# Reading the interface of a minibinder for an RND efflux transporter

The starting design is a 69-residue minibinder that lays a short strand along a strand of its target and rests its first helix on the neighbouring sheet. The target sequence comes from a gammaproteobacterial efflux RND transporter permease subunit.

Target: TNVQVQVLTSAPSLAPLEVERRITFPIEIAMGGLPSVTQVRSISKFGISVVTIVFDEQVDTYFARQLVLERLSQVRQQIPESIGSPEMGPISTGLGEIYQYELKPDQGRSNDPQYLRT

Starting design: HRPYERLDSNEDFAYELTQYLYNVAKLKYGTKAEQIAYIIRKIIELVPELLKDPENRELFRRAIAAIVQ

Predicted complex (target, then binder):
Amino acid sequence: TNVQVQVLTSAPSLAPLEVERRITFPIEIAMGGLPSVTQVRSISKFGISVVTIVFDEQVDTYFARQLVLERLSQVRQQIPESIGSPEMGPISTGLGEIYQYELKPDQGRSNDPQYLRT
Amino acid sequence: HRPYERLDSNEDFAYELTQYLYNVAKLKYGTKAEQIAYIIRKIIELVPELLKDPENRELFRRAIAAIVQ
């Protein structure tokens, strides 16, 4: 299964073309040249932008997220916070998200927090 | 093949947004029922104008059913 990283930006004052030009395009350009990217998908609707960056399945999820995060911090300098602030989505997991469970122990799960680190 | 694809359809949007929200919901809630409730609430918060059209509401229902299994 391919590794995907999503970036969502809420920009409630912007019409779709403004979202595309002022938010979606800068994000797409900032993701340009990232290694092992197989697809960049994007959608610009009234008040919202969603960009999905798809990497090769052999790519480490945390590494892919670090690459996106670095580029996203650069693009935030280009997008006025008053119109929107891009946010990277959480790790897409089902079965391997034990680090996230360690941060939320009140869900009643059996946690073995040190098991997955080593 | 080009690495960039800009999608215009509400169906693609429903899938992309629901996928994002499900990833957040999995961090917050342990049951699928709670996760679905979160996703629905956030969709209503983020895109209320789209939801005035019953066709778009159906697209989101299908996206939730496909993604939250």

Binder residues 3 to 7 form backbone hydrogen bonds with target Val40 and Ser42. On the first helix, Phe13 lies against target Ile43, Lys45 and Ile48, Glu16 forms a salt bridge with target Arg41, and Val24 and Leu27 reach target Pro90.

All structures and effects on binding described here are computer predictions, not laboratory measurements. Every substitution is in the binder, and each design is compared with the current lead, the best one so far.

## The binder's strand and the loop before it

What happens with Glu5Arg in the strand and Asn10Tyr in the first helix?

Result: This design is far superior by the score and becomes the current lead. Arg5 gives up the glutamate's hydrogen bond to target Gln39 and packs against target Arg41, keeping the backbone pairing. Tyr10 trades a hydrogen bond to target Lys45 for packing on Lys45 and Phe46. The larger side chains may cover more surface, but the binder also shifts, and neither substitution can be credited alone.

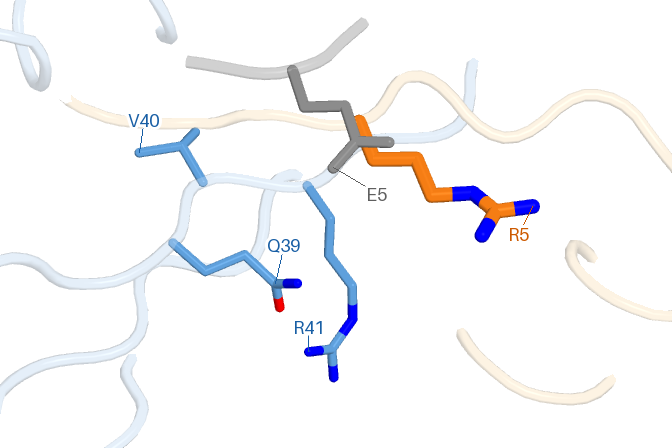
Glu5Arg beside target Gln39, Val40 and Arg41, with the old side chain gray, the new one orange and target residues blue. Only one of the repeated predictions is pictured each time, with dashes for its possible hydrogen bonds; the text counts only contacts that most of the models share.

How does Arg2Ile, in the opening loop, fare?

Result: The score rates it far superior, and Ile2 is carried forward. Arg2 hydrogen-bonds to the backbone of target Leu34 and touches Val37, whereas Ile2 packs on target Gly32 in a shifted pose. A compact hydrophobic group probably suits this largely nonpolar patch better than a long, charged one.

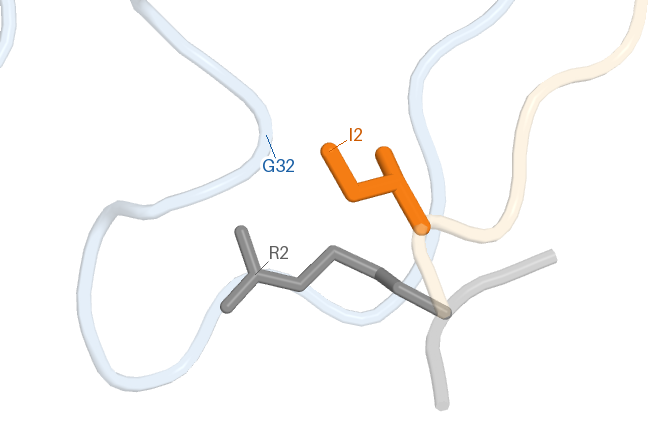
Arg2Ile near target Gly32, with the earlier binder superimposed on the new pose.

## Around target Ile43 and Phe46

What comes of Leu50Glu in the third helix with Ala66Glu in the fourth?

Result: The pair is far inferior by the score and is set aside. Leu50 packs on target Phe46, which Glu50 only grazes, and binder Tyr10 and Phe13 also lose that ring as the pose moves. Position 66 has no stable target contact before or after. Uncovering Phe46 or disturbing the binder's own fold could contribute, but the two substitutions are not separated.

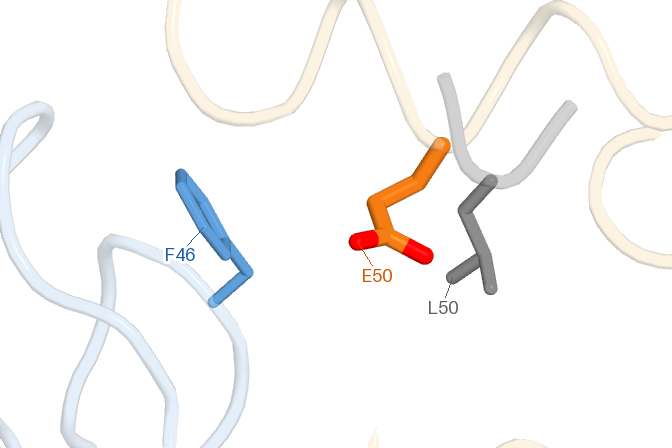
Leu50Glu next to target Phe46.

And if Leu50Glu is paired with Phe13Leu in the first helix?

Result: This combination is superior by the score, and both substitutions join the current lead. Leu13 keeps the phenylalanine's contacts with target Ile43, Lys45 and Ile48 but leaves Phe46. Glu50 now packs on target Phe46 and hydrogen-bonds to its backbone. The smaller leucine may let the binder settle differently, though its share is not isolated. Glu50 alone seems unlikely to explain the preceding loss.

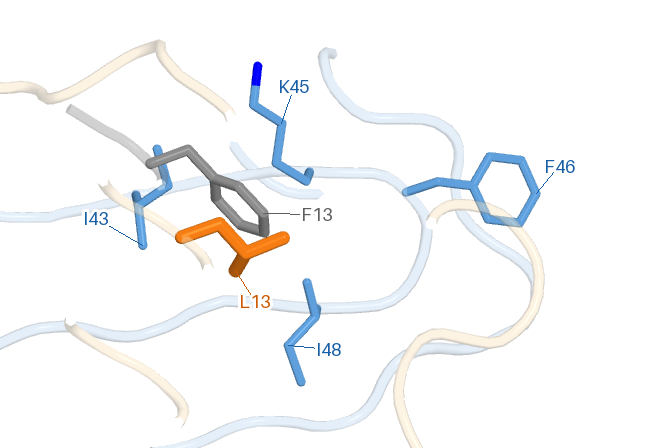
Phe13Leu among target Ile43, Lys45, Phe46 and Ile48.

## Along the paired strands

What does Leu7Glu do, just past the binder's strand?

Result: By the score, it is far inferior. Glu7 retains the backbone bond to target Ser42 and still touches Ile43, but loses the leucine's packing on Ser42 as the pose shifts. A likely cost is placing a carboxylate, which prefers water, against the hydrophobic isoleucine.

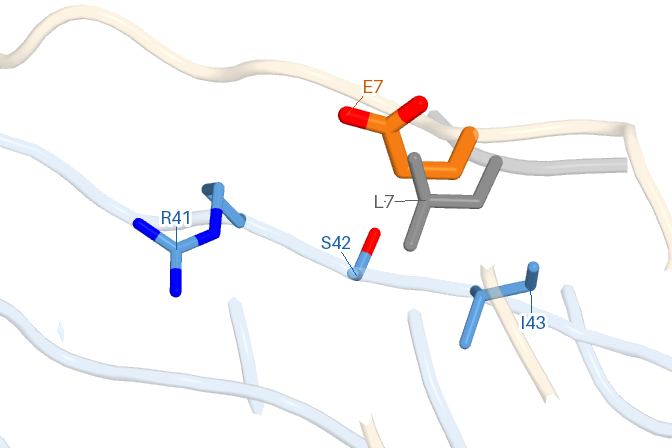
Leu7Glu beside target Arg41, Ser42 and Ile43.

How do Arg6Gln in the strand and Ile40Leu in the second helix compare?

Result: They score about level with the current lead, which stays. Arg6 packs on target Phe25 and forms a salt bridge with Glu28, while Gln6 offers just a hydrogen bond to Glu28. Binder position 40 has no lasting target contact either way. The salt bridge appears dispensable, at least with a polar replacement.

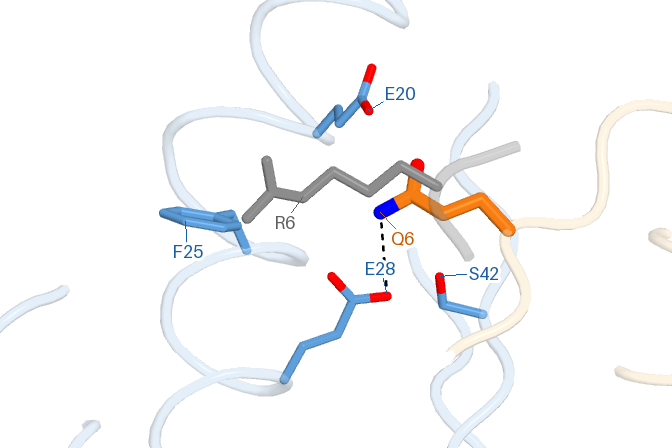
Arg6Gln with target Glu20, Phe25, Glu28 and Ser42.

## The target's Phe46 and Pro90 loops

What is the effect of Glu50Asp?

Result: The score is essentially unchanged, so Glu50 remains. The shorter aspartate loses both the packing and the hydrogen bond at target Phe46 and merely brushes Lys45. Those contacts seem to contribute little.

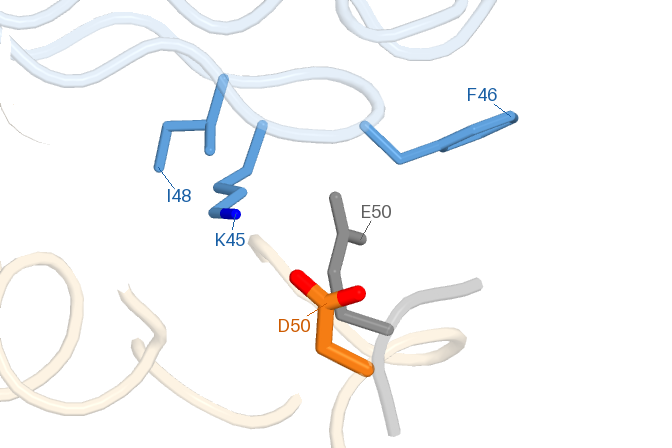
Glu50Asp near target Lys45, Phe46 and Ile48.

What about Leu27Glu in the first helix with Val47Ile in a loop?

Result: This design is neither superior nor inferior by the score and is not adopted. Glu27 still packs on target Pro90, and Ile47 meets target Ile48 as the valine does. Glutamate's methylene groups may supply enough contact with the proline ring.

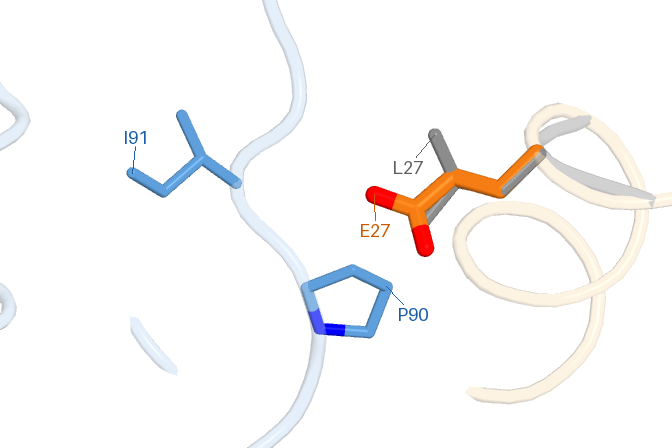
Leu27Glu by target Pro90 and Ile91, with the earlier binder overlaid on the new pose.

How does the binder respond to Glu50Gly?

Result: It scores much like the current lead, which is retained. Glycine has no side chain, and position 50 loses its hold on target Phe46. Binder Val47 also leaves target Ile48, while binder Leu17 reaches it. Again, Glu50 looks optional.

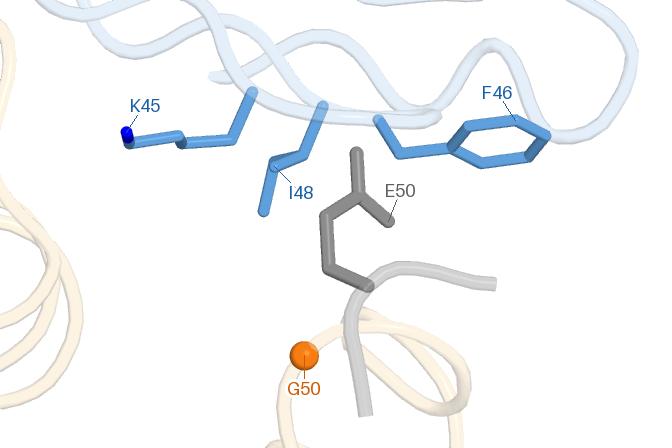
Glu50Gly near target Lys45, Phe46 and Ile48.

## Along the first helix

What follows from Gln19Asn?

Result: The score shows no real difference, and Gln19 stays. The glutamine only skims target Gln6 and Arg41, whereas Asn19 hydrogen-bonds to Gln6. The new bond may simply replace one that the amide would otherwise make with water.

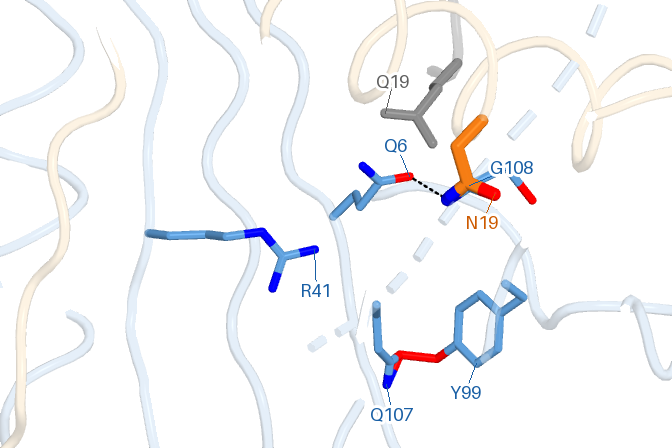
Gln19Asn with target Gln6, Arg41 and Tyr99.

What do Lys28Trp and Glu50Gln do together?

Result: They are far inferior by the score. Lys28 has no stable target contact, while Trp28 packs on target Gln100, Leu103 and Pro105. Gln50 keeps the hydrogen bond to target Phe46 but not the packing. The pose moves, and binder Glu16 and Leu46 lose packing on target Arg41 and Ile48, respectively. Since position 50 tolerates aspartate and glycine, the bulky tryptophan is the likelier cause, though it is not tested alone.

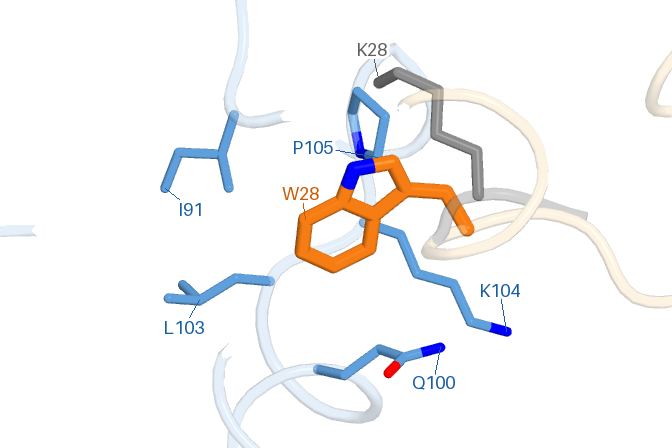
Lys28Trp near target Gln100, Leu103 and Pro105, with the earlier binder placed on the new pose.

How does Leu27Val fare?

Result: It is on a par with the current lead by the score and is not kept. Valine packs on target Pro90 as leucine does, suggesting that a small nonpolar contact is enough here.

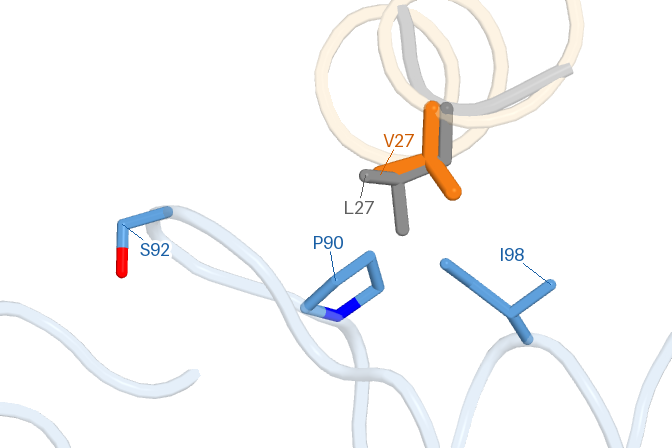
Leu27Val near target Pro90, Ser92 and Ile98, with the earlier binder overlaid on the new pose.

What happens with Glu16Gly and Leu17Ala, midway along the helix?

Result: The design is far inferior by the score, and the prediction finds no reliable placement for it. In the current lead, Glu16 forms a salt bridge with target Arg41, hydrogen-bonds to Thr52 and packs on Ile43 and Val50, while Leu17 covers target Leu8. Trimming both side chains presumably removes this support, and glycine may also loosen the helix.

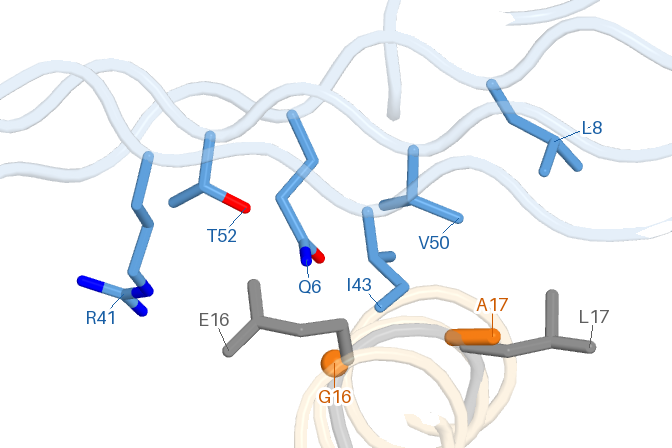
Glu16Gly and Leu17Ala laid onto the earlier design's pose, near target Leu8, Arg41, Ile43, Val50 and Thr52.

And Glu16Asp on its own?

Result: The score finds it far inferior. Asp16 keeps the salt bridge with target Arg41 and the contact with Ile43, but loses the hydrogen bond to Thr52 and the packing on Val50 and Arg41. Charge alone appears insufficient, and glutamate's extra methylene probably lets it reach all these partners at once.

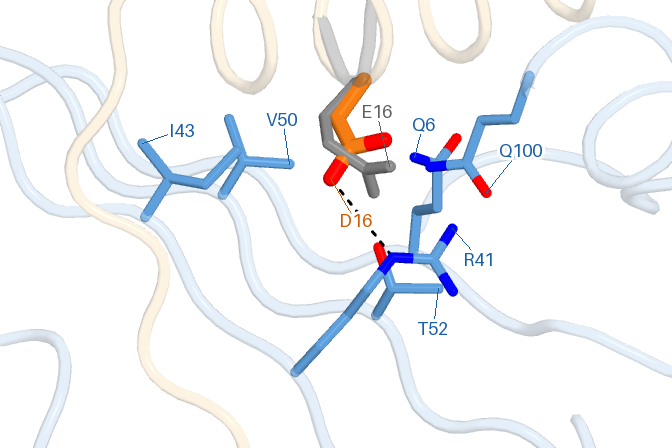
Glu16Asp among target Gln6, Arg41, Ile43, Val50 and Thr52, with the earlier binder superimposed on the new pose.

What does Leu27Glu do alongside Glu50Leu?

Result: The score stays about the same, as does the current lead. Glu27 maintains contact with target Pro90, while Leu50 has no steady partner in place of the glutamate's contacts with target Phe46. Both positions look permissive.

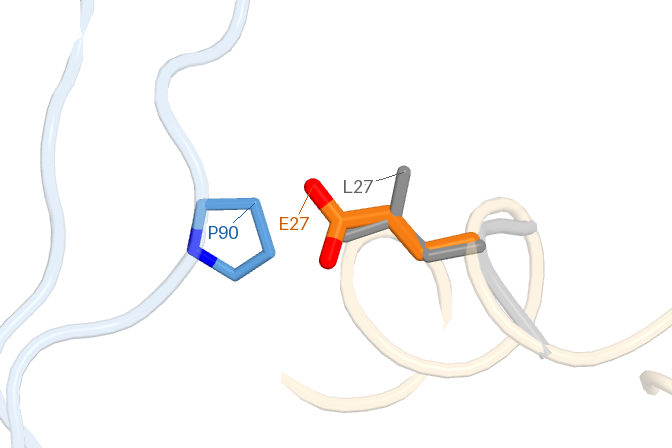
Leu27Glu against target Pro90, with the earlier binder placed on the new pose.

## Position 5 in the binder's strand

What is the effect of Arg5Pro?

Result: It is far inferior by the score, with no dependable bound arrangement predicted. Arg5 pairs its backbone with target Val40 and Ser42. Proline lacks the amide hydrogen needed to donate a backbone bond and restricts the chain's shape, so it probably breaks the pairing.

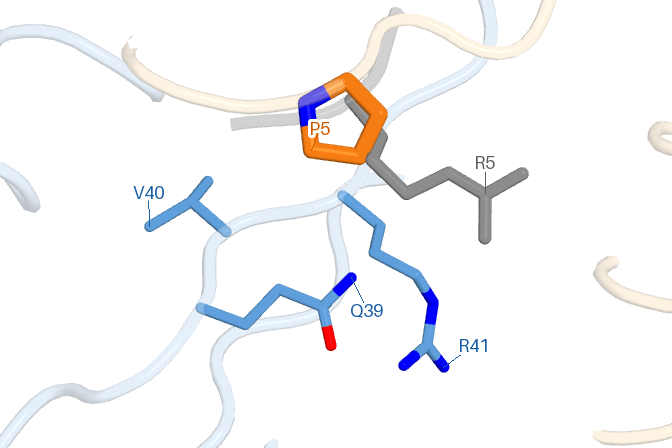
Arg5Pro beside target Gln39, Val40 and Arg41.

How does Arg5Tyr compare?

Result: The two residues score about equally, and Arg5 stays. Tyr5 preserves the backbone bonds and the packing on target Arg41, and also touches Gln39. Positive charge therefore seems unnecessary here.

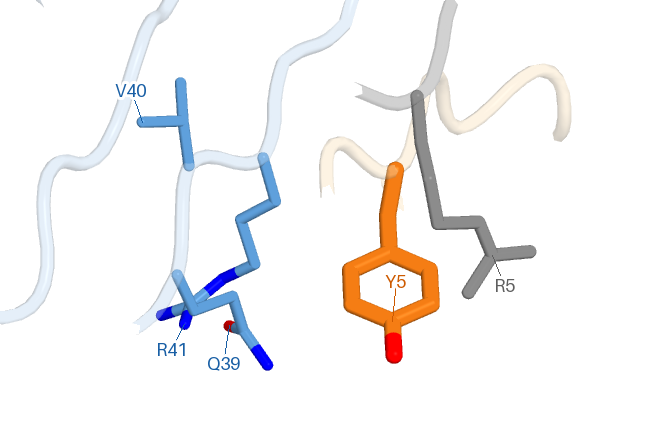
Arg5Tyr beside target Gln39, Val40 and Arg41.

## What this target wants from a binder

The best design overall carries Arg2Ile, Glu5Arg, Asn10Tyr, Phe13Leu and Leu50Glu. It is far superior to the start by the score, and its interface is predicted with confidence.

Final design: HIPYRRLDSYEDLAYELTQYLYNVAKLKYGTKAEQIAYIIRKIIELVPEELKDPENRELFRRAIAAIVQ

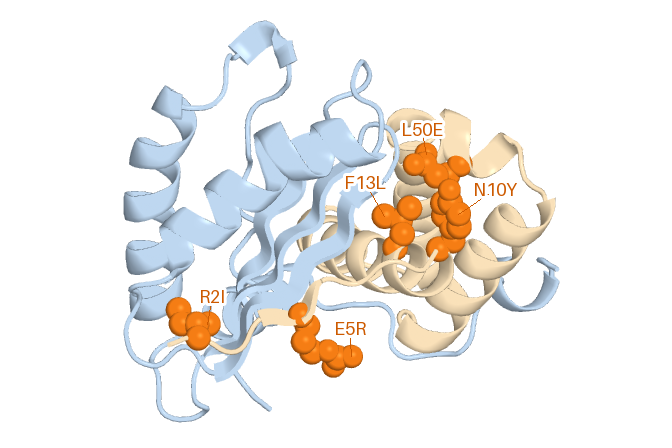
The final complex, with the target pale blue, the binder pale orange and side chains that differ from the start as orange spheres.

The predictions favor an unbroken binder strand paired with target Val40 and Ser42, with arginine or tyrosine at position 5. They prefer hydrophobic residues on either side: isoleucine at 2 for the patch around target Gly32, and leucine at 7 for target Ile43. In the first helix they favor a full-length glutamate at 16, spanning target Arg41, Val50 and Thr52. Tyr10 and Leu13 fit around target Lys45, although each is supported only as part of a pair.

Binder positions 6, 19, 27, 47 and 50 appear to allow some variation. The predictions argue against proline at 5, glutamate at 7 and a shorter side chain at 16. Less certainly, they also disfavor tryptophan at 28 and glutamate at 66.